Changing a nanobody's contacts with PhoU, one variant at a time

The target is PhoU, the phosphate-specific transport system accessory protein, from Sphingomonadaceae; the chain used may be one domain of it. The binder is a nanobody of 116 residues. Both are numbered sequentially along the chain shown, not by an antibody scheme.

Target sequence: MNGDAKHTVTAFDDELEALRANILELGWRTSLAMTDAISALENRDQALARQVVTADRETDRLAAEVEAAAVNIIARRAPMADDLRVLVSAIKIAALLERTADYAKNIARRVPSITAKFPKKLRMVIGEMNDAAQAMLSDVVKAYAEADVALANEVCVRDDAVDDMHEALTAMLIEFMIESPDQISQAAHLLFVSKHLERIGDQATNIAEMVSYMATGEQPRIRDTGPDRLAA
Starting nanobody sequence: EVKLVESGGGLVQPGGSLRLSCAASGSIRPFFPMGWYRQTPGKQRDLVADINYFGITNYGDSVKGRFTISRDNTKNTVYLQMNSLKPEDTAVYYCYGRQGKELEYWGQGTQVTVSS

The two are predicted to dock like this:
Amino acid sequence: MNGDAKHTVTAFDDELEALRANILELGWRTSLAMTDAISALENRDQALARQVVTADRETDRLAAEVEAAAVNIIARRAPMADDLRVLVSAIKIAALLERTADYAKNIARRVPSITAKFPKKLRMVIGEMNDAAQAMLSDVVKAYAEADVALANEVCVRDDAVDDMHEALTAMLIEFMIESPDQISQAAHLLFVSKHLERIGDQATNIAEMVSYMATGEQPRIRDTGPDRLAA
Amino acid sequence: EVKLVESGGGLVQPGGSLRLSCAASGSIRPFFPMGWYRQTPGKQRDLVADINYFGITNYGDSVKGRFTISRDNTKNTVYLQMNSLKPEDTAVYYCYGRQGKELEYWGQGTQVTVSS
């Protein structure tokens, strides 16, 4: 019996599991960045905001590590179509998670521009948007790990709620600017925060479509074609 | 200060059920994995079950199919439903959780005894 063939199959499975573990860690670090960025914004905590920005180095490193590992596996093992889809999906999902963490970093970068405590109603909607986006991210990472297409499809439906909250918050911020013209600058920054949260929802749906591609082979539809047009 | 507090241990007859819970206090940051290890006298701690932030579960071979782990991220709480308990499940059950690679926390443990 050929021990090399059995070892090779086991080694490939171990490599795929290591890749999956790194994507799960990247997802968790992204969720942490979102939590900390919003907390820093609400509390005007510039030190926490700087920690979010600094921690992005580790998310960048981990995403690059996933890409390098996946490319190396492809080059060494010439995987069949199903396994190739898993590896290609891993590269794309890692990039989408890193981009999601970049949006959280961009939220943190606006913290110094929030010079006064903004109204409770605005804080509540921002918190609700973040909670919704976090739940979408959490579910889509789980859908990736379990190849759960039904859960991935459910995540795509929930993006409408984030989009609706963005529209509502936009209207509330315009009203706030009219009522408090001396605070227009920080209200504009909060509008960018709202857009960043909406973009995070978009990334979650893009990841969900990659999960479906990984499981079924059907071409994904990527919704976010112009990221960073509003990034400062 | 972060603390993990277990509850729900006790004495139960074979075939019975217990539900353990472990609540994290002193931290609003999510734990990546939370879960349970158990230790019988003279043996090392063995994994019973863990669950990560995304709800992905891992079970020890001897409890798979009988135990169910779940978590509530809003409460930073993990639950272990233990069904079809056997005398071999008698142990001290420890909650654990991790916040990154460097911040690991353990509870004080709760005794589970399965005997007639």
């Amino acid at each position: 019996m050929n021990g090399d063939a059995k070892h090779t199959v086991t080694a490939f499975d171990d490599e795929l599991e290591a890749l999956r573990a790194n994507i799960l860690e990247l997802g968790w670090r992204t969720s942490l960045a979102m939590t900390d960025a919003i907390s820093a914004l609400e509390n005007r905590d510039q030190a926490l905001a700087r920690q979010v920005v600094t921690a992005d180095r580790e998310t960048d490193r981990l995403a690059a590590e996933v890409e390098a590992a996946a490319v190396n596996i492809i080059a060494r093992r010439a995987p069949m179509a199903d396994d190739l889809r898993v590896l290609v999906s891993a590269i794309k999902i890692a990039a989408l998670l890193e981009r999601t963490a970049d949006y959280a970093k961009n939220i943190a970068r606006r913290v110094p521009s929030i010079t006064a405590k903004f109204p409770k109603k605005l804080r509540m909607v921002i918190g609700e948007m973040n909670d919704a986006a976090q739940a979408m991210l959490s579910d889509v990472v789980k859908a990736y790990a379990e190849a759960d297409v039904a859960l991935a499809n459910e995540v795509c439906v929930r993006d409408d709620a984030v989009d609706d909250m963005h529209e509502a918050l936009t209207a509330m911020l315009i009203e706030f600017m009219i009522e408090s013209p001396d605070q227009i600058s920080q209200a504009a920054h909060l509008l960018f925060v709202s857009k960043h949260l909406e973009r995070i929802g978009d990334q979650a749906t893009n990841i969900a479509e990659m999960v479906s591609y990984m499981a079924t082979g059907e071409q994904p539809r990527i919704r976010d074609t112009g990221p960073d047009r509003l990034a400062a | 200060e972060v603390k993990l507090v277990e509850s729900g241990g006790g004495l139960v007859q074979p075939g019975g059920s217990l539900r353990l819970s472990c609540a994290a206090s002193g931290s609003i940051r999510p734990f990546f994995p939370m879960g349970w290890y158990r230790q019988t006298p003279g043996k090392q701690r063995d994994l019973v079950a863990d669950i990560n932030y995304f709800g992905i579960t891992n079970y020890g071979d001897s409890v798979k199919g009988r135990f169910t782990i779940s978590r509530d991220n809003t409460k930073n709480t993990v639950y272990l439903q233990m069904n079809s308990l056997k005398p071999e499940d008698t142990a001290v059950y420890y909650c654990y959780g991790r916040q990154g690679k460097e911040l690991e926390y353990w509870g004080q443990g709760t005794q589970v005894t399965v005997s007639s």

Every structure and every outcome below is computed, and no laboratory measurement stands behind any of them.

The site is a helical surface of PhoU. At its centre is the target's W28, with L24, E25, G27, S31, L32 and D36 along the same stretch of chain, and S138, V141, K142 and A145 alongside. It offers greasy patches, one large aromatic ring and several acids. In the starting model, the nanobody's first loop (CDR1) places R29, P30 and F32 near the target's L24, W28, L32 and D36. The second loop (CDR2) brings Y53, F54 and I56 to W28 and its neighbours. The third loop (CDR3) includes Q99, G100 and K101. Each variant below is compared with the best design so far, called the template.

The first variant is R29H/F32L, both in CDR1. In the template, binder R29 lies against the target's L32 and forms a salt bridge with D36, while binder F32 rests on L24 and W28. The variant is less likely to bind, by the model, so the starting design remains the template. Neither new side chain settles into a trustworthy position, so the contacts cannot say which replacement matters. Losing an aromatic ring beside W28 may contribute.

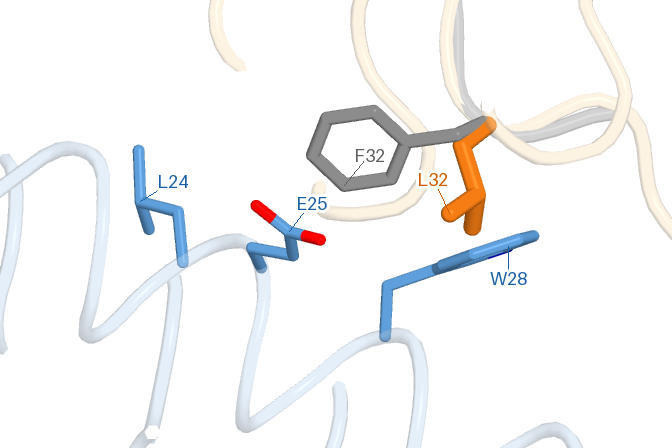
Close-up of F32L laid onto the earlier design's pose, with the old side chain gray, the new one orange and the target's L24, E25 and W28 blue. The close-ups each come from a single predicted structure, whose polar contacts are dashed; a bond that most other predictions lack is treated as absent in the text.

Next comes F32G alone. The phenylalanine again starts out against the target's L24 and W28, and glycine removes its whole side chain. This variant is predicted to boost binding by a large margin, and it becomes the template. Binder G32 keeps only a slight contact with W28, so the contact list does not explain the gain. One possible reading is that a large side chain is a poor fit here, and that glycine relieves crowding.

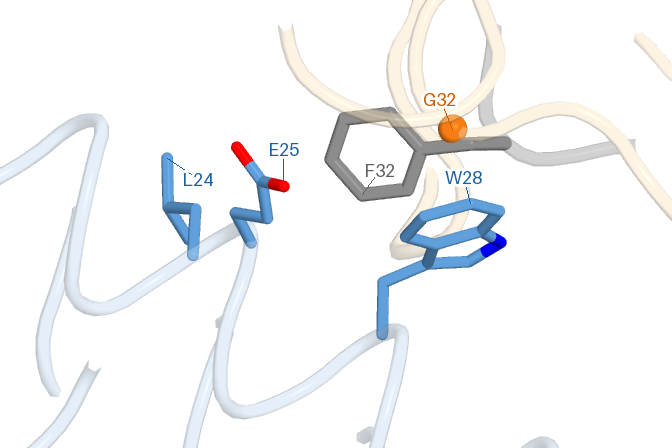
Close-up of F32G, with the target's L24, E25 and W28.

P30I/N52Y changes one residue in CDR1 and one in CDR2. In the template, binder P30 packs against the target's L32 and its backbone hydrogen-bonds to W28; binder N52 only brushes L24. The variant is expected to be a much weaker binder, and the template stays. The model finds no dependable placement for I30 or Y52. Both are bulkier than what they replace, which may disturb a close fit, but the two effects cannot be separated.

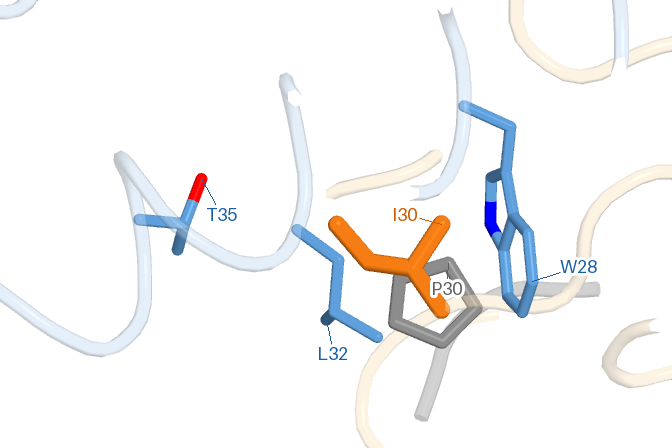
Close-up of P30I, with the target's W28, L32 and T35.

F54Q/G100L pairs a CDR2 replacement with one in CDR3. Binder F54 has the broadest contact in the template, touching the target's L24, G27, W28, S138 and V141. Binder G100 lightly meets E25, W28 and R29. The model predicts a large loss, and the variant is set aside. Neither Q54 nor L100 has a reliable position. Exchanging an aromatic ring for a polar amide in a largely greasy setting is a plausible cause, though L100 could share the blame.

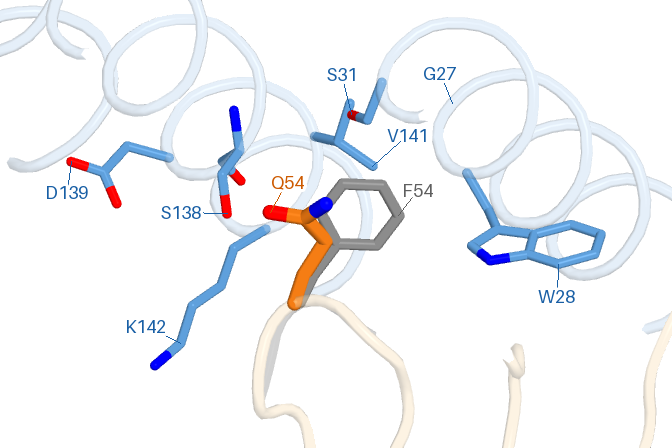
Close-up of F54Q laid onto the earlier design's pose, with the target's G27, W28, S31, S138, D139, V141 and K142.

F54Y tests the same CDR2 position on its own. The replacement keeps the ring of F54, which touches the target's L24, G27, W28, S138 and V141, and adds a hydroxyl. By the model, the variant is far less likely to bind, so F54 is retained. Y54 is not placed with confidence. Since the ring is still there, the likely problem is the extra polar group, which has to find room among mostly nonpolar neighbours.

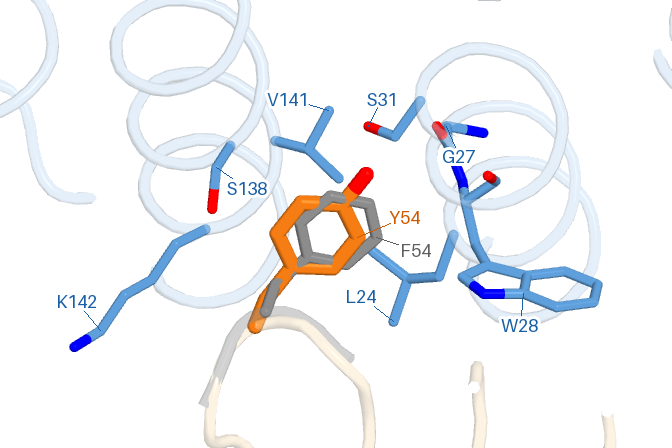
Close-up of F54Y, with the target's L24, G27, W28, S31, S138, V141 and K142.

Q99L/K101R moves to CDR3. Binder Q99 packs against the target's W28. Binder K101, close to the like-charged R61 in the starting model, now hydrogen-bonds to N22 and forms a salt bridge with E65. The variant is expected to be a stronger binder, and both replacements enter the template. L99 touches W28 only lightly, whereas R101 keeps N22, packs on E25 and pairs with both E58 and E65. Arginine's wider reach among acids is a reasonable explanation, but the replacements came together, so neither can be credited alone.

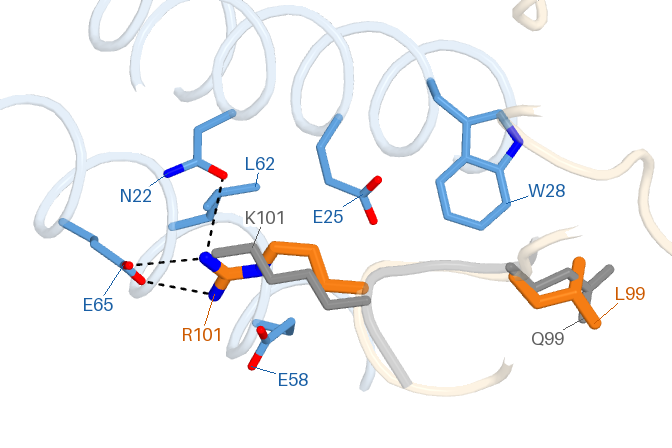
Close-up of K101R and Q99L, with the target's N22, E25, W28, E58, L62 and E65.

R29H now appears alone in CDR1. Binder R29 still packs on the target's L32 and forms a salt bridge with D36. Predicted binding is essentially unchanged, and the template keeps R29. Histidine also packs on L32 and D36, and it hydrogen-bonds to D36. It probably matches arginine because it too can offer a polar partner to the acid while resting on the leucine.

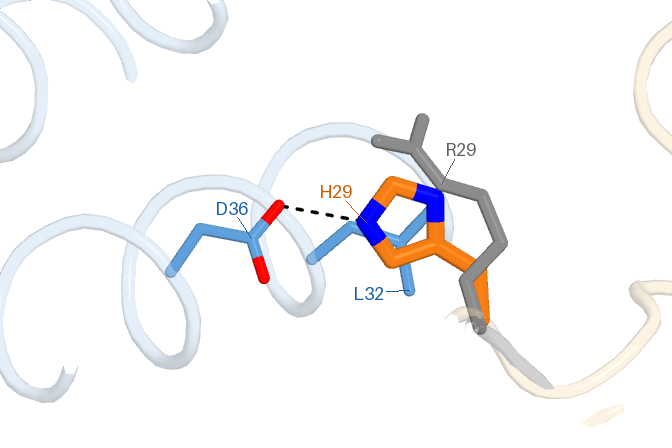
Close-up of R29H, with the target's L32 and D36.

G32D/Y53H alters CDR1 and CDR2. Binder G32 barely reaches the target's W28, while binder Y53 packs on W28 and S31. The model expects a far weaker binder, and the template is unchanged. Neither D32 nor H53 is given a settled position. A negative charge near the target's E25 is one possible cause and a smaller, more polar ring against W28 is another; this variant cannot tell them apart.

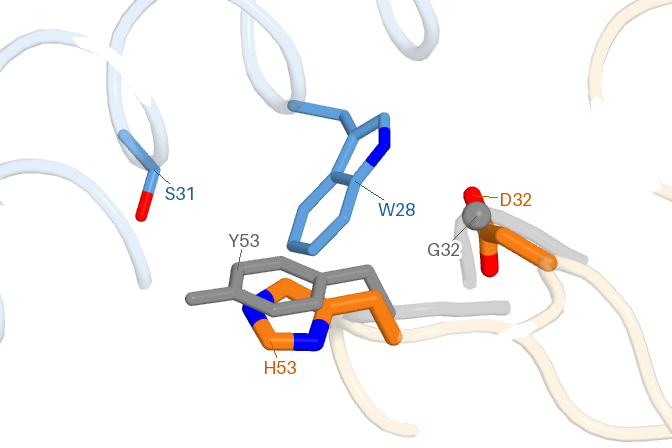
Close-up of Y53H and G32D, with the target's W28 and S31.

L99F is a single replacement in CDR3. Binder L99 makes a light contact with the target's W28, and phenylalanine would put a larger, aromatic side chain there. The variant is predicted to diminish binding severely, and L99 stays. With no confident placement for F99, the contacts give no direct explanation. The added bulk may not fit, even though a ring next to a tryptophan sounds attractive.

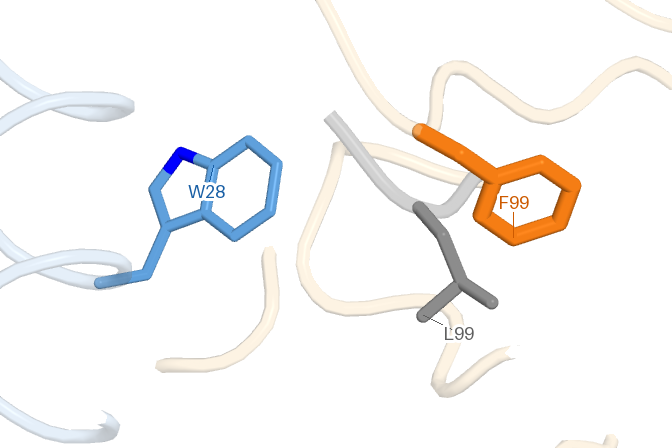
Close-up of L99F, with the target's W28.

R101H tests the charged CDR3 position. Binder R101 hydrogen-bonds to the target's N22, packs on E25 and forms salt bridges with E58 and E65. A loss is predicted, and arginine is kept. H101 still packs on E25 and hydrogen-bonds to it, but the links to N22, E58 and E65 are gone. Histidine is shorter and less reliably charged, so it is probably a poorer match for this cluster of acids.

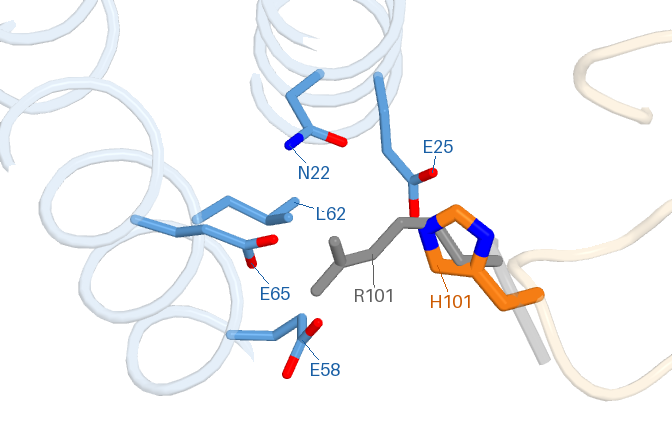
Close-up of R101H, with the target's N22, E25, E58, L62 and E65.

G32F/N52D restores the original phenylalanine in CDR1 and puts an acid in CDR2. In the template, G32 has a slight contact with the target's W28, and N52 has one with L24. The variant is much less likely to bind, by the model, and is not carried forward. Yet its contacts grow: F32 packs on L24, E25 and W28, D52 still brushes L24, binder I56 now packs on L24, and R101's backbone hydrogen-bonds to E25. More contact is evidently not enough. The result agrees with the earlier preference for glycine over phenylalanine, although N52D may also do harm.

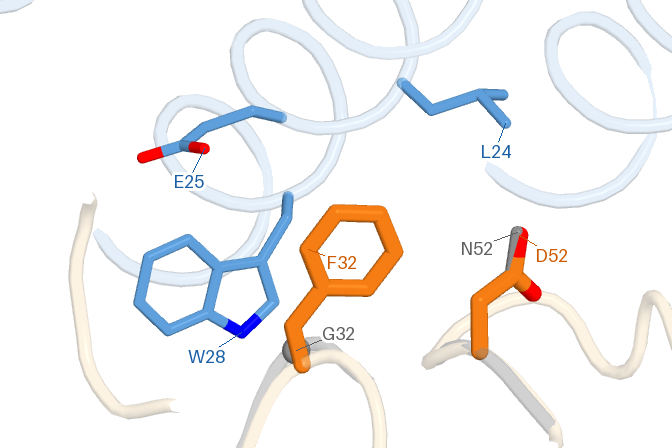
Close-up of G32F and N52D, with the target's L24, E25 and W28.

R29H/P33L combines two CDR1 replacements. Binder R29 packs on the target's L32 and forms a salt bridge with D36; binder P33 has no steady contact with the target. The model predicts a gain, and both replacements join the template. H29 packs on L32 and D36 and hydrogen-bonds to D36, just as it does alone. L33 has no steady contact either, while R101's backbone gains a hydrogen bond to E25. Because R29H alone changes little, P33L probably matters, perhaps through the loop's own shape, but the contacts do not show how.

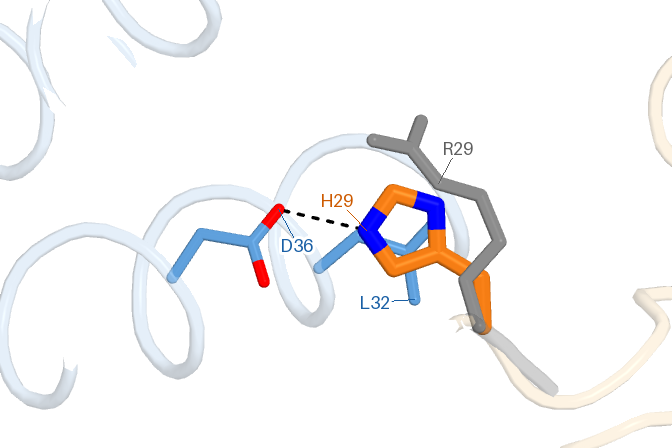
Close-up of R29H, with the target's L32 and D36.

Y53F removes one hydroxyl in CDR2. Binder Y53 packs on the target's W28 and S31. The variant comes out about level with the template, which keeps its tyrosine. F53 packs on the same two residues, though the backbone hydrogen bond from R101 to E25 disappears. The aromatic ring probably does most of the work at this position, with the hydroxyl adding little.

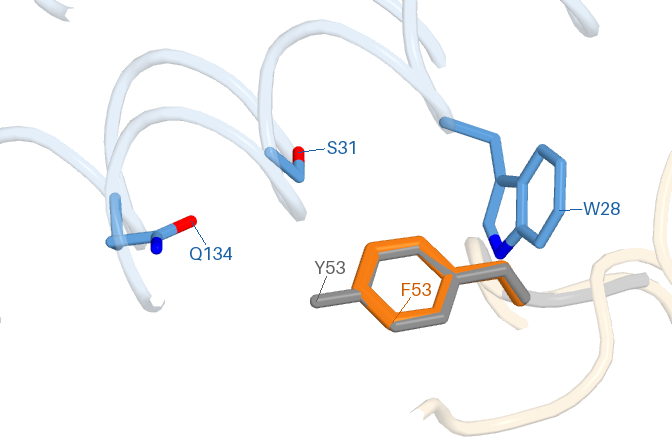
Close-up of Y53F, with the target's W28, S31 and Q134.

G100D places an acid in CDR3. Binder G100 lightly touches the target's E25, W28 and R29. The variant is expected to be a weaker binder, and glycine remains. D100 packs on W28, but the backbone hydrogen bond from R101 to E25 is lost. A new negative charge close to E25 is a likely drawback, although the target's R29 is also near and might have offset it.

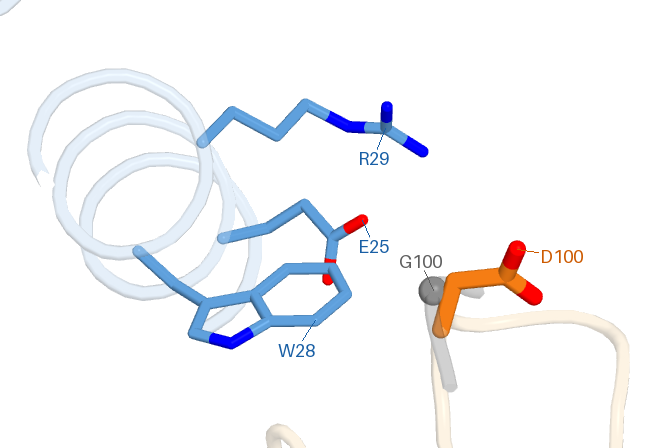
Close-up of G100D, with the target's E25, W28 and R29.

The best design overall is therefore the template carrying R29H/F32G/P33L/Q99L/K101R, predicted to be a far stronger binder than the starting nanobody.

Final nanobody sequence: EVKLVESGGGLVQPGGSLRLSCAASGSIHPFGLMGWYRQTPGKQRDLVADINYFGITNYGDSVKGRFTISRDNTKNTVYLQMNSLKPEDTAVYYCYGRLGRELEYWGQGTQVTVSS

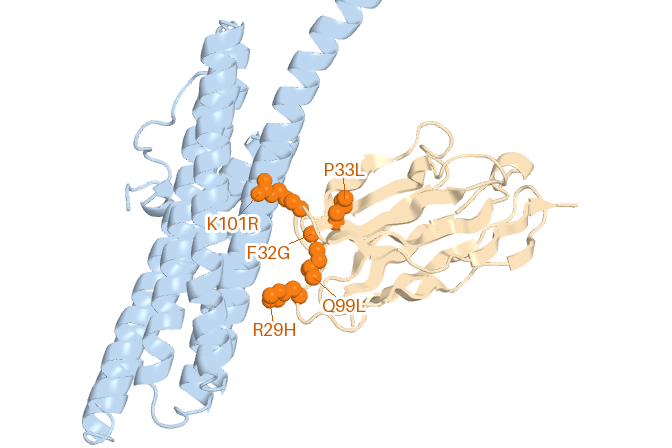
The whole final complex, with the target pale blue, the binder pale orange and the side chains that differ from the start shown as orange spheres.

What does this surface of PhoU want from a binder? The predictions favor an aromatic anchor around the target's W28. Binder position 54 calls for phenylalanine: its ring reaches L24, G27, W28, S138 and V141, and even one added hydroxyl is heavily penalized. Position 53 also suits an aromatic ring, with tyrosine and phenylalanine about equal; histidine is doubtful, having been tried only alongside G32D.

The acids want partners. At position 101, arginine is favored over histidine because it can pair with E65 and stay close to E25; its advantage over lysine is likely but was never isolated. At position 29, arginine and histidine both serve D36 and L32.

Small residues matter too. Glycine is strongly favored over phenylalanine at position 32, and it is the safer choice at position 100, where aspartate is predicted to cost binding. Proline at 30 packs on L32 and bonds to W28 through its backbone, so it is best left alone, though its replacement was tested only together with N52Y. Leucine at 99 is favored over phenylalanine. Leucine at 33 seems helpful for reasons the contacts do not reveal.

Avoid, then, polar groups at position 54, extra bulk at 32 and 99, and new acids near E25. Above all, do not judge a replacement by contact alone: F32 touches more of the target than G32 does, yet the model prefers the glycine.